# Fitting a nanobody to a bacterial cysteine methyltransferase

This site on a bacterial cysteine methyltransferase posed a mixed chemical problem. Its helices carried acidic side chains, arginines and aromatic rings, while its loops offered glycine, alanine and proline. A binder covering such a surface must compensate the polar groups it takes out of water while also fitting the nonpolar patches between them.

Target sequence: MTDAALDVDEAVFDAVDRIPPGRVSTYGAIGRLVGVGPRRVARALSRGGGAVAWYRVVRADGTAAEPVRARQMELLATEGVPVRNGRVDLAAVGWSG

Starting nanobody (VHH) sequence: QVQLVESGGGMVQPGGSLRLSCAASGFTFSSYYMSWVRRAPGKGPEWVSDINRHGSNTYYADSVKGRFTISRDNAKNTLYLQMNSLKPEDTALYYCVKLWGPDSENPASWGQGTQVTVSS

Folding the sequences together gives this model.
């Protein structure tokens, strides 16, 4: 992994660290804060493991990315985020910076 | 191998204080998001508090805000929970929790827990 790739990953981690518990962001919103696309955000979070609360980042439609959908929604529900039919209501709990 | 060892629990009267510790080993503690979670008798797990890897951001459940303080000492690989103004409803087994990654088949790594009992 190159130094440039590590710099982007760290920037994504720092942005995700800012999401309060009970709030949820999207791959696109995090990408806009960092200056990268949503797929690059997803890759950074996959590489990050347990470094940050990755489960607070969902797809733009409020659903989890596969394959972690069920586990992600369980973690969010534990924080009091309302989940309906596998979907988070981003109008209610969305966070974008 | 990940190990999390909670301590500092005990029996205390309402209004009392306790400080919980969690000694961590087997991973780079300073690189991980950490949480305290509790289980009251007959209930499922309840999230209590989170702290980011640097200790710069802390978060609390509404039921403990203003009474509990999470902290970490990355040089000592130790997570703390200072619990003040304890109430009977705080009675629970308290666990230190290391977050896992999105691709992991393993659940969060939990310690054995330390019992906190608040009664007169």
């Amino acid at each position: 992994m190159t130094d440039a790739a590590l710099d982007v990953d760290e920037a994504v981690f720092d942005a995700v660290d800012r999401i309060p518990p009970g709030r949820v962001s999207t791959y696109g919103a995090i990408g806009r804060l960092v200056g990268v696309g949503p797929r690059r955000v997803a890759r950074a979070l996959s590489r990050g493991g347990g470094a940050v609360a990755w489960y607070r980042v969902v797809r733009a439609d409020g659903t989890a990315a596969e394959p972690v959908r069920a586990r992600q929604m369980e973690l969010l529900a534990t924080e009091g985020v309302p989940v309906r039919n596998g979907r988070v209501d981003l109008a209610a709990v969305g966070w974008s910076g | 191998q990940v190990q999390l060892v909670e301590s500092g629990g005990g029996m205390v009267q309402p209004g009392g204080s306790l400080r919980l510790s969690c000694a961590a080993s087997g991973f780079t503690f300073s690189s991980y998001y950490m949480s305290w979670v509790r289980r009251a008798p007959g209930k499922g797990p309840e999230w209590v508090s989170d702290i980011n890897r640097h200790g710069s951001n802390t978060y609390y459940a509404d039921s403990v805000k203003g009474r509990f303080t999470i902290s970490r000492d990355n040089a000592k690989n130790t997570l703390y929970l200072q619990m003040n103004s304890l109430k009977p409803e705080d009675t629970a087994l308290y666990y230190c929790v290391k977050l896992w990654g999105p691709d992991s088949e393993n659940p969060a790594s939990w310690g054995q827990g330390t019992q906190v009992t608040v009664s007169s």

All structures and binding outcomes here were predicted from models of the interface, and none was measured. Numbering is sequential along each chain and follows no antibody scheme.

## Round 1: D50Y

The substitution D50Y replaced a binder CDR2 aspartate that formed a salt bridge with target R56 and lay near the like-charged E79. Against the starting design, it likely lost on binding by a wide margin. The variant could not be placed reliably. Tyrosine probably gave up the charge pairing while crowding its neighbours.

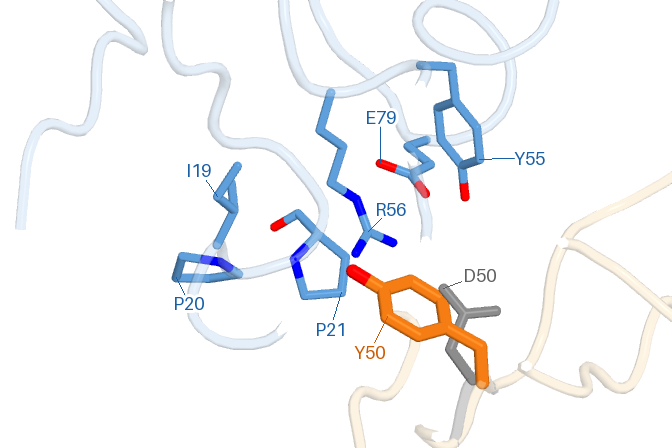
D50Y is laid onto the earlier design's pose near target P21, Y55, R56 and E79, with the old side chain gray, the new one orange and target residues blue. Throughout, dashed lines are the polar contacts of just the one model drawn; only those that persist from model to model count as bonds in the text.

## Round 2: D50E

D50E lengthened the same binder side chain, keeping the negative charge that faced target R56. The model suggested that this severely hindered recognition. No dependable pose emerged. Charge alone was apparently insufficient: with both larger replacements faring badly, aspartate's short reach seemed to matter too.

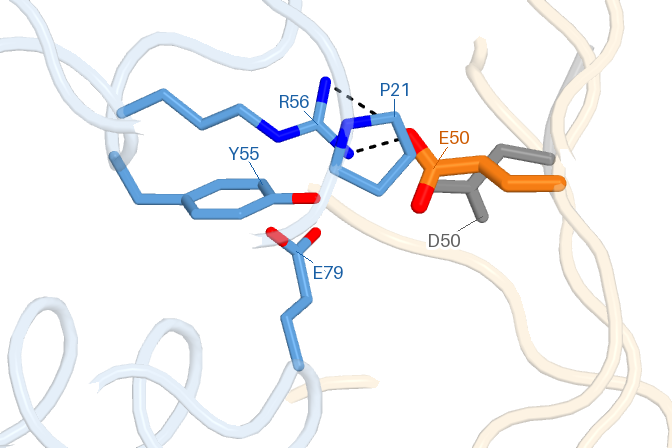
D50E is shown with target P21, Y55, R56 and E79.

## Round 3: R53Y

The binder's R53, in CDR2, made a salt bridge to target E10 and rested against F13. With R53Y applied, binding was predicted to fall sharply. The complex's geometry was uncertain, but a neutral ring would be a poor substitute for a positive charge beside this acidic helix.

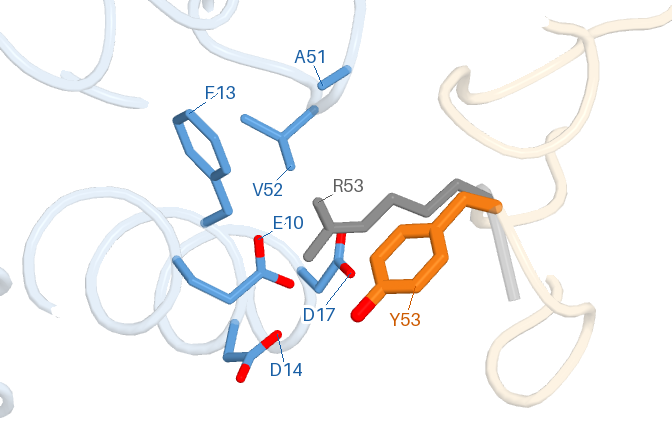
R53Y is laid onto the earlier design's pose beside target E10, F13, D14 and D17.

## Round 4: L99H

L99H put histidine in place of a binder CDR3 leucine nestled against target G50 and Y55. Next to the starting design, the variant was predicted to bind far worse. Its contacts could not be assigned. A rigid, polar ring presumably suited this patch less well than an aliphatic side chain.

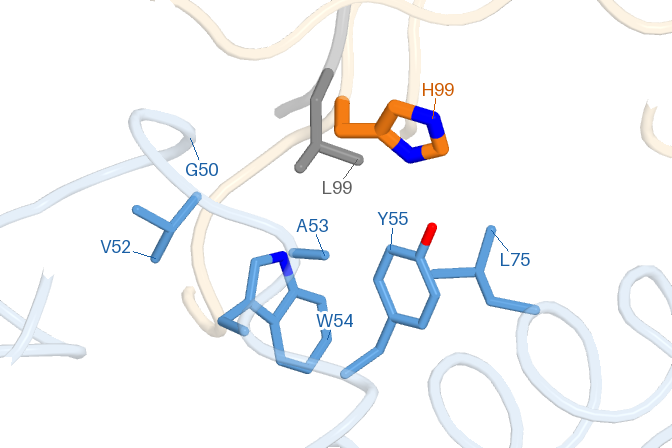
L99H is shown with target G50, W54, Y55 and L75.

## Round 5: Y59F

The binder's Y59, in CDR2, lay against target P20 and P21 and hydrogen-bonded to the backbone of D17. Y59F removed only its hydroxyl. Against the start, it likely lost heavily on binding. The model found no trustworthy placement. Since the ring remained, the missing hydrogen bond was the simplest explanation.

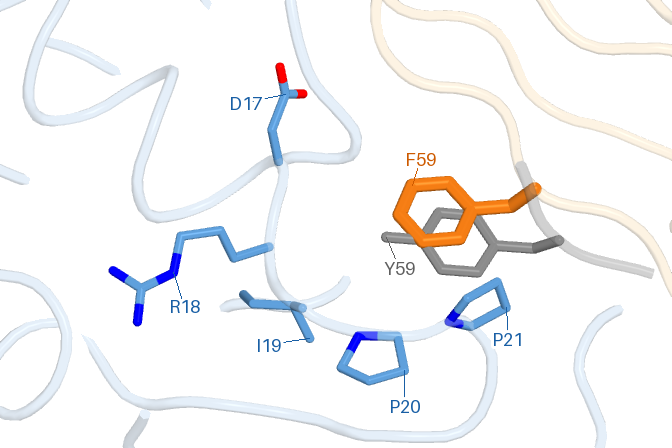
Y59F is shown with target D17, R18, P20 and P21.

## Round 6: N52Y

N52Y changed a binder CDR2 asparagine that both touched and hydrogen-bonded to target D17. Modelling suggested that recognition suffered greatly. There was no reliable pose to inspect, though tyrosine was probably too large to reproduce the amide's close polar contact.

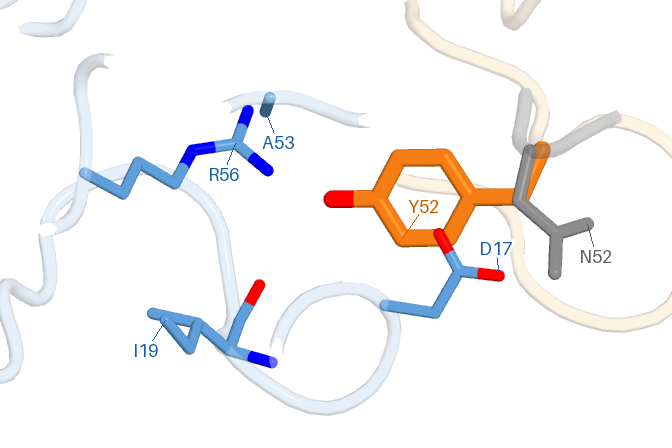
N52Y is laid onto the earlier design's pose near target D17, I19, A53 and R56.

## Round 7: W100G

The binder's W100, in CDR3, leaned on target W54 and L75 and made a backbone hydrogen bond to W54. With W100G removing the side chain, predicted binding was enhanced. The hydrogen bond survived while the ring contacts disappeared, so contacts alone did not explain the gain. Glycine may have let the loop settle with less strain. W100G was carried forward.

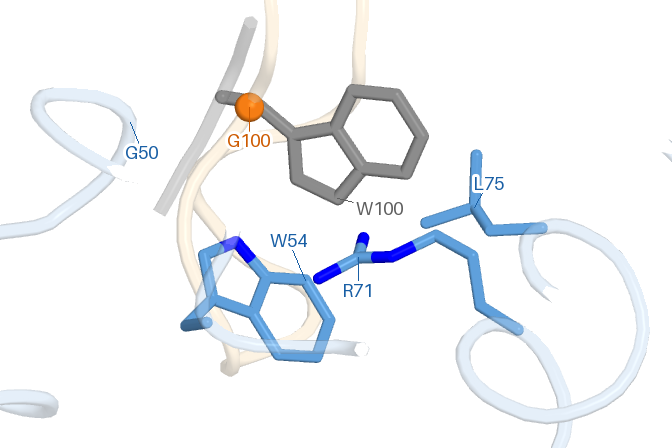
W100G is shown with target G50, W54, R71 and L75.

## Round 8: P107A

P107A replaced a binder CDR3 proline that only grazed target R71. Next to the best design so far, the variant was predicted to bind about equally well. Alanine sat more closely against R71, apparently without adding anything useful, and proline was retained.

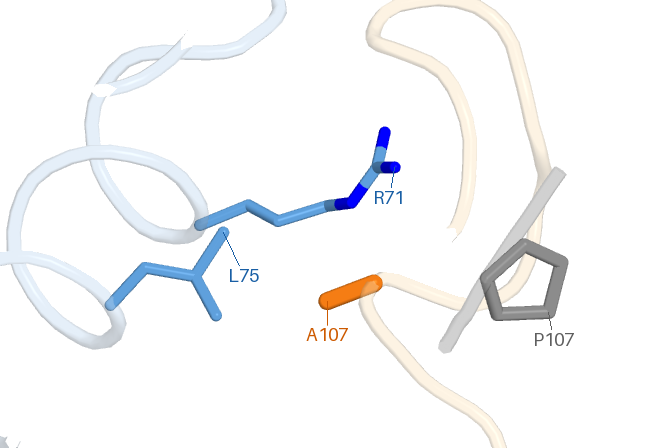
P107A is shown with target R71 and L75.

## Round 9: N106W

N106W enlarged the neighbouring CDR3 residue, which also had only glancing contact with target R71. Against the best design so far, it likely lost on binding. Tryptophan still scarcely reached R71, leaving no clear explanation in the contacts. Its bulk may have disturbed the loop, and asparagine stayed.

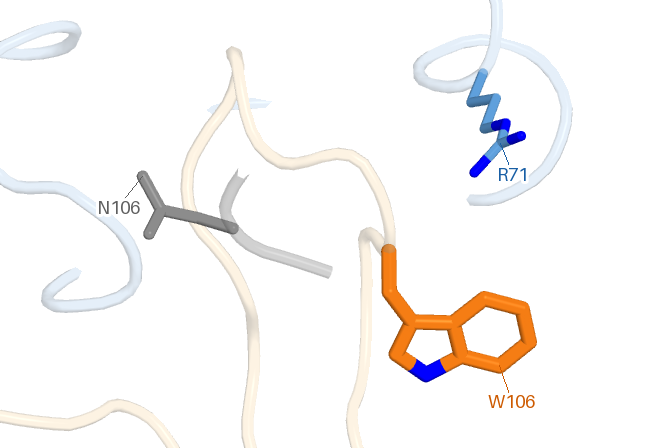
N106W is shown near target R71, with the old binder laid onto the new pose.

## Round 10: Y33W

Y33W enlarged a binder CDR1 ring that sat against target V52 and A53. The tyrosine also hydrogen-bonded to R56 and, backbone to backbone, to G50. The model suggested that the substitution strongly hindered recognition. It gave no convincing pose. An indole probably fitted the space poorly and lacked the hydroxyl to engage R56.

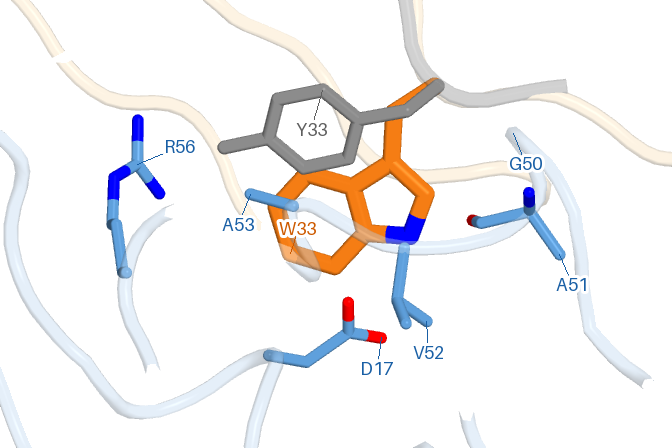
Y33W is laid onto the earlier design's pose near target G50, V52, A53 and R56.

## Round 11: Y32T

The binder's adjacent Y32 rested on target G50. With Y32T applied, binding was predicted to improve. Threonine merely brushed G50 and A51, so closer packing did not account for the result. A smaller side chain may have eased CDR1's approach to the target loop. Y32T joined W100G in the best design so far.

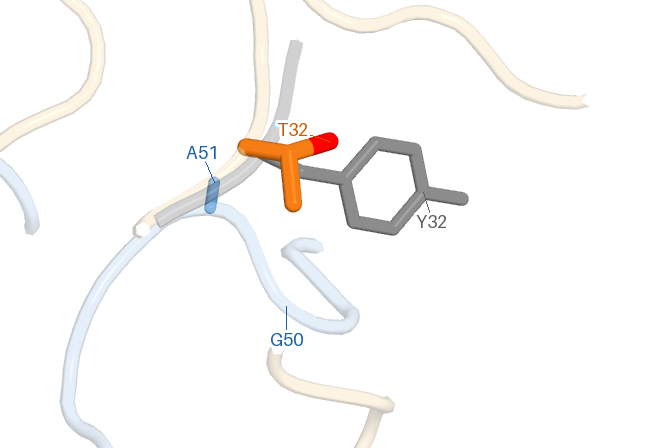
Y32T is shown with target G50 and A51.

## Round 12: D103G

D103G removed a binder CDR3 aspartate that hydrogen-bonded to target S46. Next to the best design so far, the variant was expected to bind about as well. Glycine kept no consistent target contact, suggesting that the S46 bond was worth little more than a bond to water. Aspartate was retained.

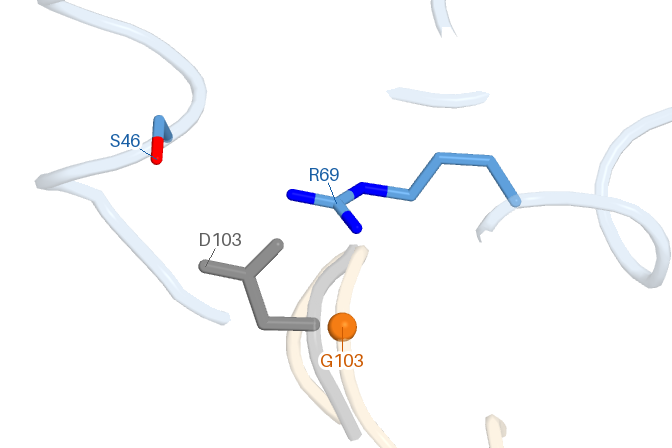
D103G is shown with target S46 and R69.

## Round 13: T32I

T32I exchanged the binder threonine skimming target G50 and A51 for a nonpolar residue. Against the best design so far, it likely tied on binding. Isoleucine made firmer contact with G50. Taken with the tyrosine result, this suggested that a compact, branched shape mattered more than polarity. Threonine stayed.

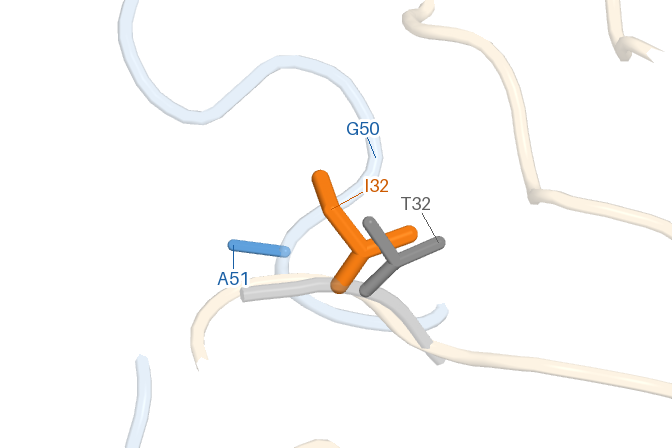
T32I is shown with target G50 and A51.

## Round 14: N57I

N57I replaced a binder CDR2 asparagine that hydrogen-bonded to the backbone of target D17. The model suggested that this enhanced recognition. Isoleucine gave up that bond and lay against D17 instead. Elsewhere, binder Y59 gained a hydrogen bond to the backbone of target R18, and binder P102 gained a backbone hydrogen bond to target R71. The benefit may have combined local packing with better seating of the whole nanobody. N57I was carried forward.

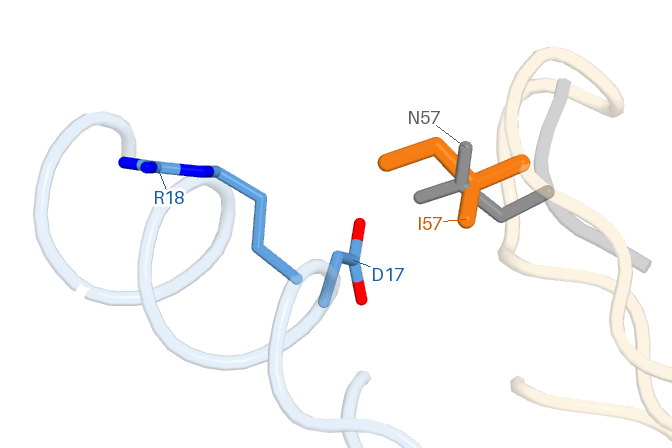
N57I is shown with target D17 and R18.

## Round 15: R53Y

R53Y was tested in the updated binder, where the arginine formed salt bridges with target E10, D14 and D17 and lay along F13. With it applied, predicted binding was greatly reduced. Tyrosine contacted target A51 instead, and binder P102 lost its backbone bond to target R71. As in round 3, the likely cause was removing a positive charge from beside the acidic helix. Arginine stayed.

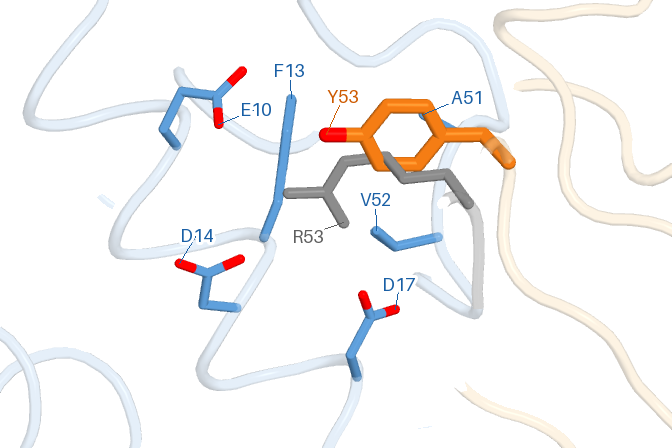
R53Y is shown with target E10, F13, D14, D17 and A51.

## Round 16: I57W

I57W placed a large aromatic residue where the binder's isoleucine met target D17. Next to the best design so far, the variant was predicted to bind about equally well. Tryptophan covered both D17 and R18, but binder G101 lost a backbone hydrogen bond to target R71. These changes may have offset each other, and isoleucine was retained.

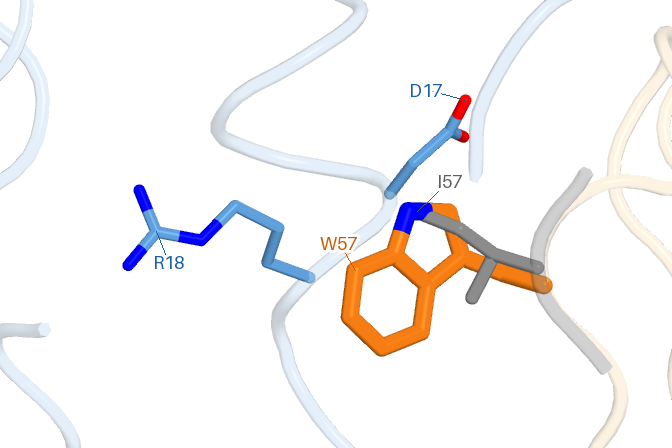
I57W is shown with target D17 and R18.

## The resulting design

The best design overall combined Y32T, N57I and W100G. It was predicted to bind far better than the start, and its interface was modelled with confidence.

Final sequence: QVQLVESGGGMVQPGGSLRLSCAASGFTFSSTYMSWVRRAPGKGPEWVSDINRHGSITYYADSVKGRFTISRDNAKNTLYLQMNSLKPEDTALYYCVKLGGPDSENPASWGQGTQVTVSS

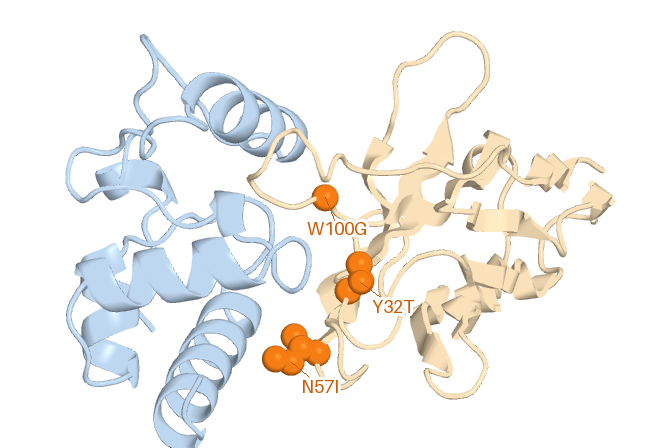
The final complex is shown with the target pale blue, the binder pale orange and the side chains that differ from the start as orange spheres.

## What this target wants from a binder

The predictions favored precise polar partners in the binder's CDR2: a short acid at position 50 for target R56, a small amide at 52 for D17, and arginine at 53 for E10, D14 and D17. They also favored tyrosine at binder positions 33 and 59, each combining packing with hydrogen bonding, and leucine at 99 against target G50 and Y55. Framework W47 contacted target P21 but was never varied.

Around that core, the models preferred a compact, branched residue at binder position 32, a hydrophobic one at 57 and glycine at 100. Binder residues 100 to 103 engaged target W54 and R71 largely through backbone hydrogen bonds, and positions 103 and 107 tolerated the smaller residues tried.

The predictions argued against enlarging binder residues 33, 50 or 52, removing the charge at 53 or the hydroxyl at 59, and putting a polar ring at 99. Large aromatics were also disfavored at 32, 100 and 106, so extra bulk was no dependable route to better predicted binding.